The target is the molybdopterin synthase sulfur carrier subunit from Saprolegniaceae, and the starting design is a nanobody that meets it with all three binding loops. All structures here are modeled, so every effect on binding is a prediction rather than a measurement.

Target sequence: MVVVVKVLYFAAAREMVGRREESLELQPTNEDERVTTETLRRILCEKYPRAAQYLKDITIAINLEYVAEGDVREIAHGDEVALIPPISGG

Starting design: QVQLQESGGGLVQPGGSLRLSCAASGFTSKYDEYSWVRQAPGEGREWVSSILTYFGAPWYADSVKGRFTIARDNVKNTLYLLMDSLKSDDTAVYYCAKDDVYSESLEYDYWGQGTQVTVSS

Predicted complex (target, then binder):
Amino acid sequence: MVVVVKVLYFAAAREMVGRREESLELQPTNEDERVTTETLRRILCEKYPRAAQYLKDITIAINLEYVAEGDVREIAHGDEVALIPPISGG
Amino acid sequence: QVQLQESGGGLVQPGGSLRLSCAASGFTSKYDEYSWVRQAPGEGREWVSSILTYFGAPWYADSVKGRFTIARDNVKNTLYLLMDSLKSDDTAVYYCAKDDVYSESLEYDYWGQGTQVTVSS
Repeated sequence: MVVVVKVLYFAAAREMVGRREESLELQPTNEDERVTTETLRRILCEKYPRAAQYLKDITIAINLEYVAEGDVREIAHGDEVALIPPISGG
Repeated sequence: QVQLQESGGGLVQPGGSLRLSCAASGFTSKYDEYSWVRQAPGEGREWVSSILTYFGAPWYADSVKGRFTIARDNVKNTLYLLMDSLKSDDTAVYYCAKDDVYSESLEYDYWGQGTQVTVSS
């Protein structure tokens, strides 16, 4: 089964990508691998190479839950994934 | 439908402070992004600050960072911009704006009428 997610872009991520949201099909490198946040980062960096340095480490939230820095989370079909740039101030 | 109404503008001396308010009504979402945008006479619109309300994630333009604070009162559904250390080049009409994350347009979906801020000695 193909994993498709809704990716939501905020602030500078939206400006760099040029859209607010998209449905994105995720395929792991190997068919035996689970689809994870690493899969997502790779596909995003391939799709948006000019933003890759920004997107590879951007903060991710899955279904309104932050993914801790350095964590790898499994992604399920139908998940909503928010890309949240570093906050300024606060 | 979504309606935004700004208030709190006025005349203030350099170095002074003001708090702008934006009352929001209508449909809301957990992915709502609210923004303050200003326009000085004869100039284009300049983004000032934004906030993702559910996550509490604020962003600021470099020109206001450290002087302005964006906040939202979820109970009152009101957006604030606390402006400190005001300078003459902060003089502008300040607009509250809202994005619908599911909109295909990159322009802000909803705008208020604006409130005038004048910083003059």

Residues are numbered sequentially along each chain, not by an antibody scheme. From the binder's CDR1, Tyr31 rests on the target's Leu8, Phe10 and Leu64, while Glu33 pairs with target Arg14. From CDR2, Leu52, Phe55 and Trp59 cover a nonpolar surface around target Ile84. CDR3 runs past the target's Arg14 and Arg20, using both side chains and backbone.

## D100E

What happens when Asp100 in the binder's CDR3 becomes the longer glutamate?

Prediction: Predicted binding is essentially unchanged, and the starting design is kept. Asp100 only grazes target Arg20. The variant has no reliably modeled pose, so contacts cannot explain the result.

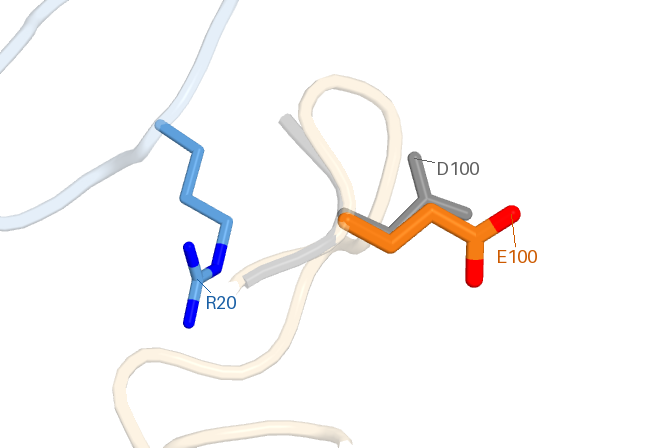
D100E beside target Arg20, with the old side chain in gray, the new one in orange and the target residue in blue. These views use one predicted model apiece and draw its polar contacts as dashes; the discussion ignores those that don't recur across predictions.

## Y108P

How does proline fare in place of Tyr108, late in CDR3?

Prediction: The mutation is predicted to improve binding, making this the best design so far. Both residues make only marginal contact with target Arg20, so the contacts offer no explanation. Proline restricts the backbone and may steady a useful loop shape.

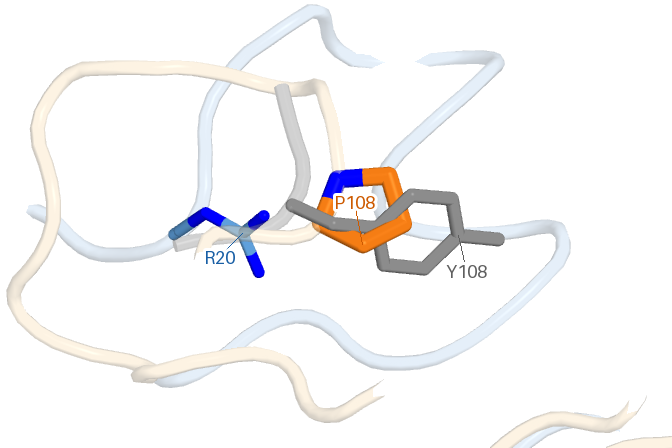
Y108P, shown with target Arg20.

## Y31R

What if Tyr31 in CDR1 becomes arginine?

Prediction: Predicted binding is much weaker, so tyrosine stays. Its ring lies against target Leu8, Phe10 and Leu64, and it hydrogen-bonds to target Glu80. The arginine variant cannot be placed with confidence. Although arginine could in principle pair with Glu80, its charge probably suits the nonpolar patch poorly.

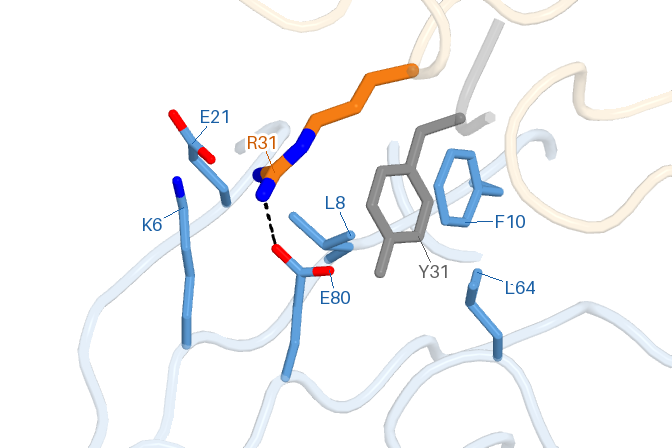
Y31R among target Leu8, Phe10, Leu64 and Glu80.

## D99Y

What does tyrosine do in place of Asp99 in CDR3?

Prediction: Predicted affinity increases, and D99Y is carried forward. Aspartate forms salt bridges with target Arg14 and Arg20. Tyrosine gives these up but hydrogen-bonds to Arg14 and rests against both arginines, while binder Val101 loses contact with target Phe10. An aromatic ring can lie along an arginine side chain, which may more than repay the lost charge pairing.

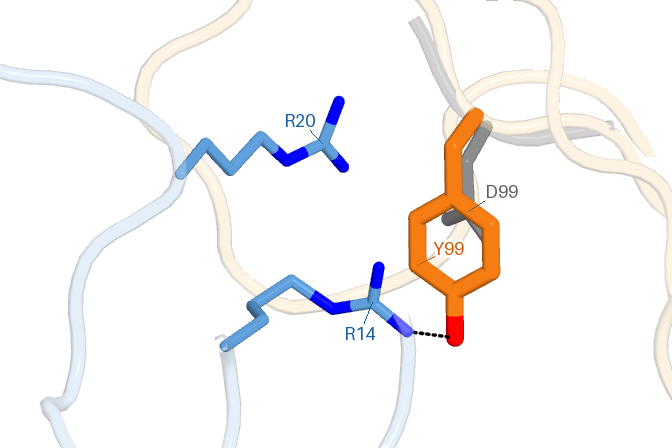
D99Y with target Arg14 and Arg20.

## L106Y

How does tyrosine compare with leucine at CDR3 position 106?

Prediction: The variant scores far below the best design so far and is dropped. Leu106 fits against target Arg14, Gly18 and Arg19, where a helix gives way to a loop. Tyrosine keeps only Gly18, adding a hydrogen bond to its backbone. The larger, flatter side chain may not fit where the branched leucine does.

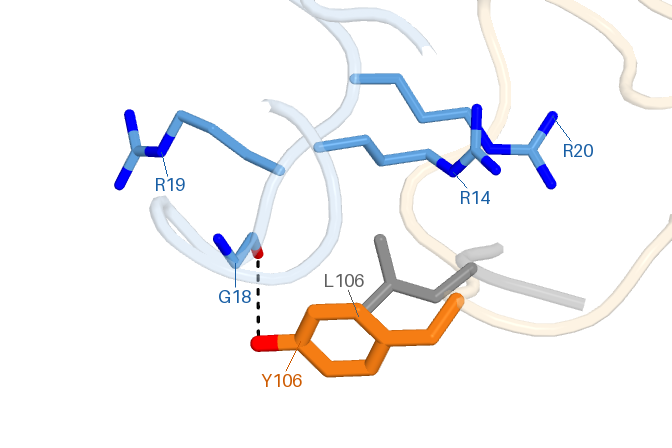
L106Y near target Arg14, Gly18, Arg19 and Arg20.

## P108E

What follows when the binder's Pro108 becomes glutamate?

Prediction: This is predicted to impair binding, so proline remains. Like proline, glutamate only brushes target Arg20, and no salt bridge forms. With proline ahead of both tyrosine and glutamate, loop shape seems a likelier cause than direct contact.

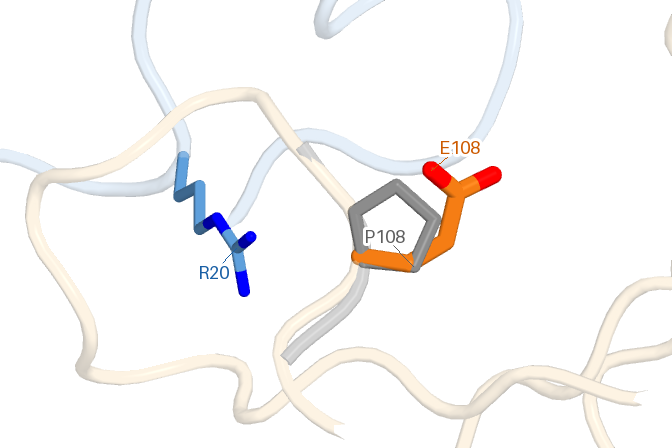
P108E next to target Arg20.

## Y99L

What if leucine replaces the binder's Tyr99?

Prediction: Predicted affinity decreases, and Tyr99 is retained. Leucine still touches target Arg20 but loses both the packing and the hydrogen bond with Arg14. Elsewhere, binder Glu33 loses a hydrogen bond to the backbone of target Ala11, and binder Leu52 and Trp59 come away from target Ile84, though Leu52 gains target Pro85. Nonpolar bulk alone seems insufficient at position 99.

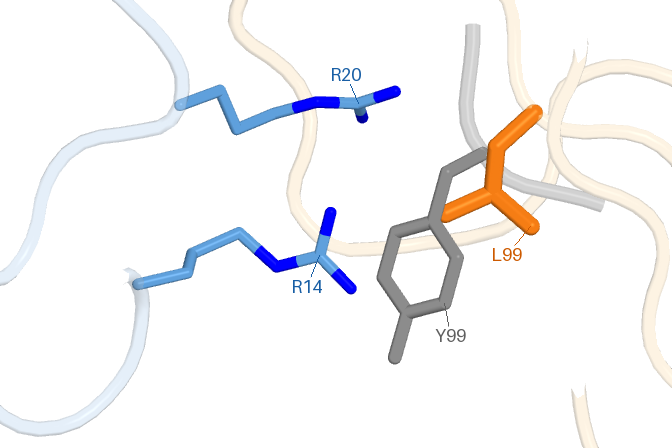
Y99L with target Arg14 and Arg20.

## Y31M

How does methionine do in place of the binder's Tyr31?

Prediction: Predicted binding is weaker, and the mutation is set aside. Methionine preserves the contacts with target Leu8, Phe10 and Leu64 but lacks the hydrogen bond to Glu80. Binder Tyr102 picks up a bond to that glutamate, apparently without making up for the missing ring and hydroxyl.

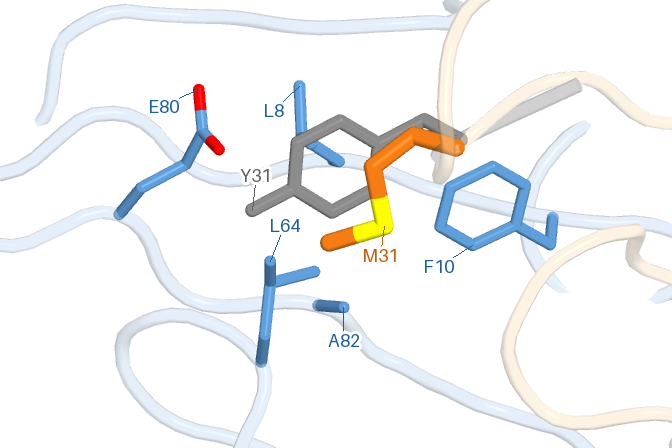
Y31M among target Leu8, Phe10, Leu64 and Glu80.

## F55R

What is the effect of changing Phe55 in CDR2 to arginine?

Prediction: Predicted affinity decreases sharply, so Phe55 stays. Its ring sits among target Ala61, Leu64, Tyr66 and Ile84, and its backbone hydrogen-bonds to Tyr66. No dependable pose emerges for the variant. Burying a charge in this largely nonpolar site is probably costly.

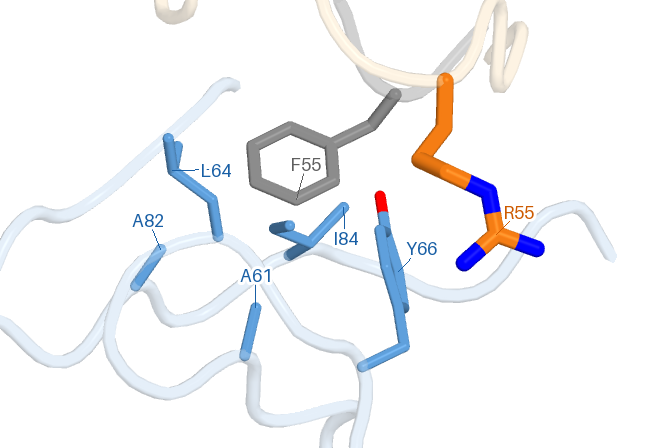
F55R with target Ala61, Leu64, Tyr66 and Ile84.

## F55K

What about lysine in place of the binder's Phe55?

Prediction: The variant scores far below the best design so far and is discarded. Its placement is uncertain, so new contacts cannot be described. Lysine, like arginine, swaps a nonpolar ring for a flexible, charged chain, which suggests the same mismatch with the surface around target Leu64 and Ile84.

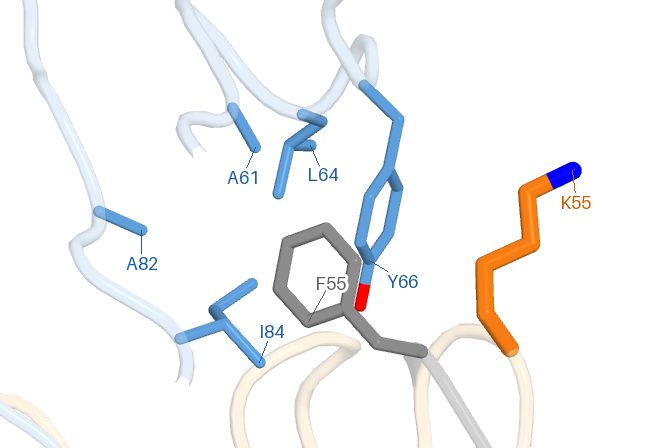
F55K with target Ala61, Leu64, Tyr66 and Ile84.

## Y31V

What happens with valine in place of the binder's Tyr31?

Prediction: Valine is predicted to impair binding and is not adopted. It touches target Leu8 and Phe10 but no longer reaches Leu64 or Glu80. New contacts from binder Phe55 to target Ala82 and from binder Ser103 to target Arg20 do not appear to compensate.

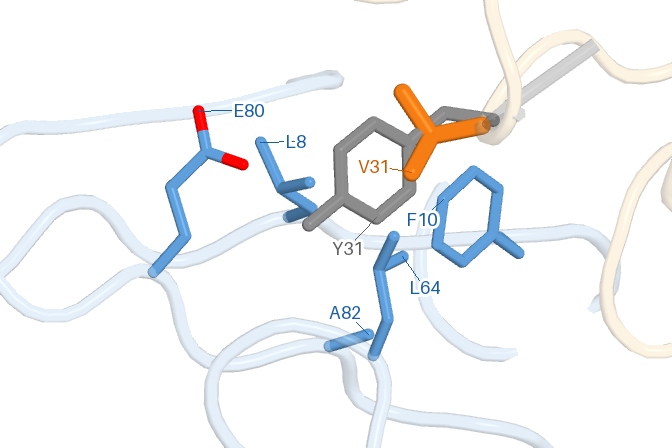
Y31V among target Leu8, Phe10, Leu64 and Glu80.

## Y31A

What if the binder's Tyr31 becomes alanine?

Prediction: Predicted binding is far weaker, and Tyr31 remains. The variant has no trustworthy pose, but a methyl group could hardly cover target Leu8, Phe10 and Leu64 or bond to Glu80. Methionine and valine keep at least some of that packing, which may be why they cost less.

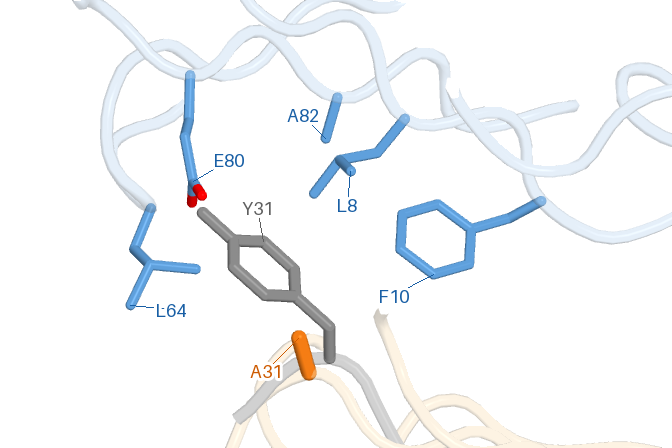
Y31A among target Leu8, Phe10, Leu64 and Glu80.

## S103G

How does the design respond when Ser103 in CDR3 becomes glycine?

Prediction: Predicted binding is stronger, and S103G joins Y108P and D99Y. Neither residue does more than graze target Arg20. Next door, however, binder Tyr102 gains contact with target Glu21 and a hydrogen bond to Glu80, while binder Tyr99 loses its packing against Arg20. Glycine's backbone freedom may let the loop position Tyr102 more favorably.

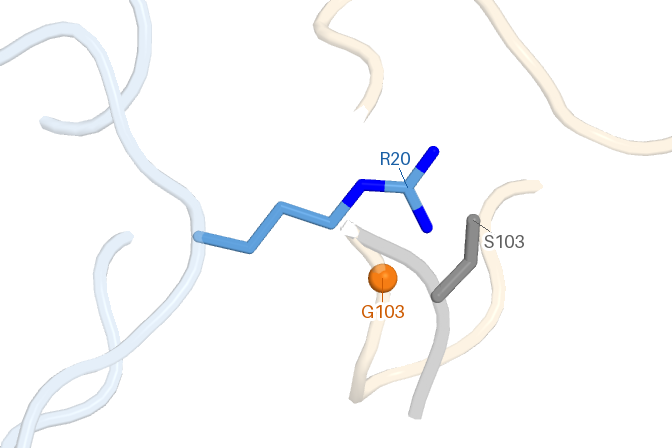
S103G beside target Arg20.

## E107D

What comes of shortening Glu107 in CDR3 to aspartate?

Prediction: Predicted affinity holds about level, so Glu107 is kept. Both residues hydrogen-bond to target Arg20 through their backbone, which probably explains why side-chain length matters little.

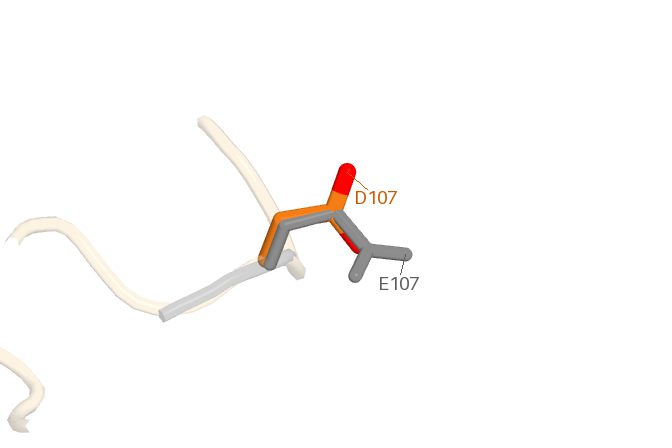
E107D, with no target residue near enough to be drawn.

## Y102H

What does histidine do in place of Tyr102 in CDR3?

Prediction: The variant scores about even with the best design so far, and tyrosine stays. Tyr102 lies against target Lys6 and Glu21 and hydrogen-bonds to Glu80. Histidine loses Lys6 and Glu80 but keeps Glu21, adding a hydrogen bond to it and a backbone bond to target Arg20. The gains and losses may roughly cancel.

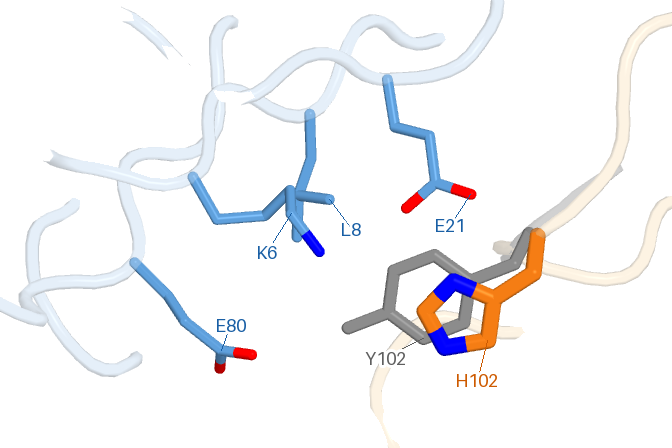
Y102H with target Lys6, Leu8, Glu21 and Glu80.

## W59Y

How does tyrosine compare with Trp59 in CDR2?

Prediction: Predicted binding barely changes, and Trp59 is retained. Tyrosine keeps the contacts with target Ala11, Pro85 and Ile87 and the hydrogen bond to the Pro85 backbone, but loses Ile84 and the bond to Pro86. Binder Pro58 also loses its backbone bond to target Ser88, while binder Phe55 gains target Ala82. Either aromatic residue seems to cover enough of this surface.

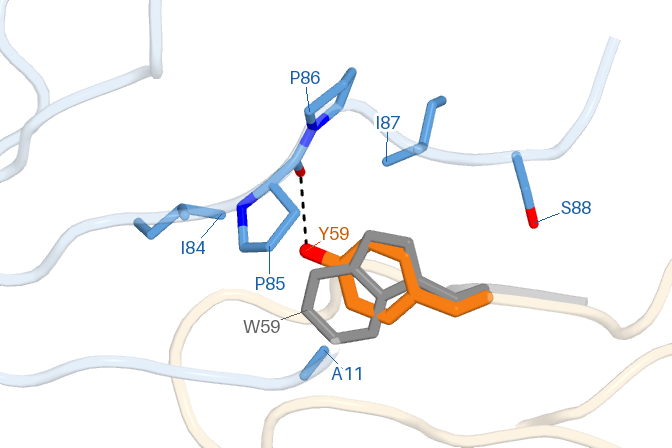
W59Y with target Ala11 and the stretch from Ile84 to Ser88.

## E33R

What happens when Glu33 in CDR1 becomes arginine?

Prediction: The mutation is predicted to impair binding severely and is rejected. Glu33 makes a salt bridge with target Arg14 and a hydrogen bond to the backbone of target Ala11. The variant cannot be positioned reliably, but reversing the charge would likely turn attraction to Arg14 into repulsion.

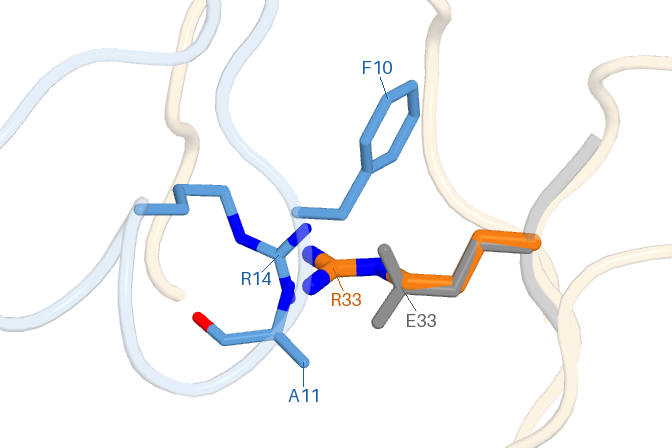
E33R laid onto the earlier design's pose, with target Phe10, Ala11 and Arg14.

## G103D

What if aspartate replaces the binder's Gly103?

Prediction: Predicted affinity decreases, so glycine remains. Where glycine only skims target Arg20, aspartate rests against it and adds a backbone hydrogen bond, and binder Tyr99 regains contact with it too. These gains do not explain the result. Since glycine also outdoes serine, the loop may favor a shape that is easier to adopt without a side chain.

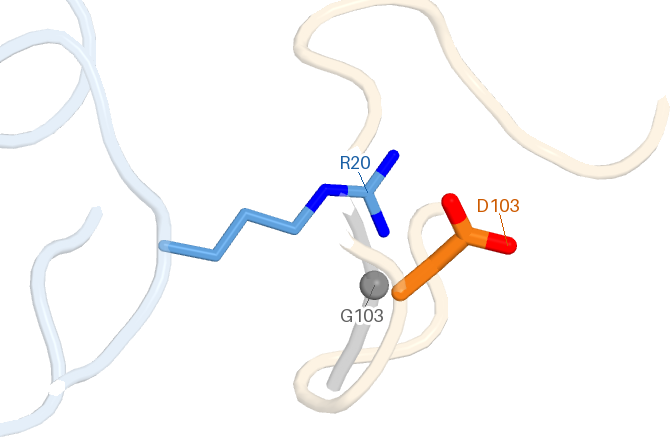
G103D beside target Arg20.

## S105G

What is the effect of changing Ser105 in CDR3 to glycine?

Prediction: The variant scores above the best design so far and takes its place. The backbone hydrogen bond to target Arg20 survives, binder Glu104 adds another, and binder Val101 regains contact with target Phe10. Added flexibility may help CDR3 settle around the arginine.

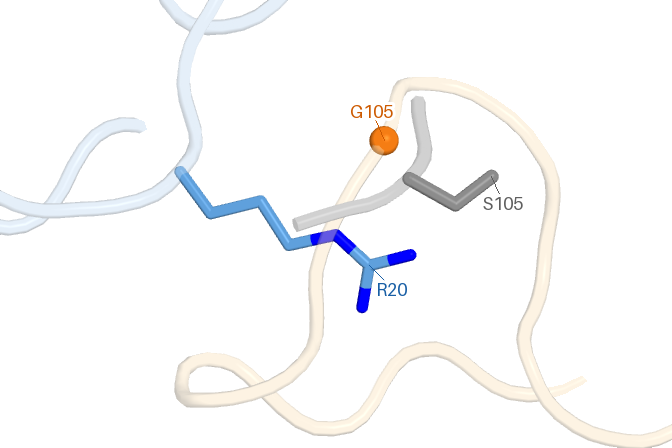
S105G next to target Arg20.

## The final design

The best design overall combines D99Y, S103G, S105G and Y108P, all in CDR3. Its predicted binding is far stronger than that of the starting design, and its interface is modeled with confidence.

Final sequence: QVQLQESGGGLVQPGGSLRLSCAASGFTSKYDEYSWVRQAPGEGREWVSSILTYFGAPWYADSVKGRFTIARDNVKNTLYLLMDSLKSDDTAVYYCAKYDVYGEGLEPDYWGQGTQVTVSS

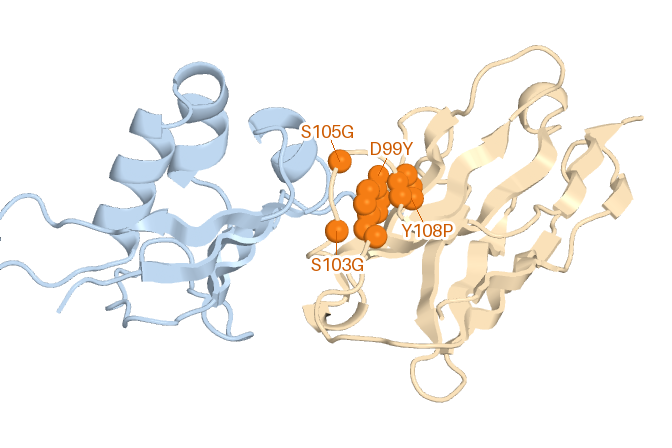
The whole final complex, with the target in pale blue, the binder in pale orange and the side chains that differ from the start as orange spheres.

## What this target wants

The predictions favor aromatic residues over the target's nonpolar surface. Binder position 31 does best with tyrosine, which covers target Leu8, Phe10 and Leu64 while bonding to Glu80. Binder Phe55 suits the patch around target Tyr66 and Ile84, and position 59 accepts tryptophan or tyrosine. Around target Arg14, the favored binder residues are an acidic Glu33, an aromatic, hydrogen-bonding Tyr99 and a branched, nonpolar Leu106.

Target Arg20 is held largely by the CDR3 backbone, so loop shape seems to matter there. The predictions favor glycine at binder positions 103 and 105 and proline at 108, and they tolerate histidine at 102 and aspartate at 107.

The largest predicted losses come from a positive charge at binder positions 31, 33 or 55, alanine at 31 and tyrosine at 106. The predictions also argue against methionine or valine at 31, leucine at 99, and adding acidic side chains at 103 or 108 simply because an arginine is nearby.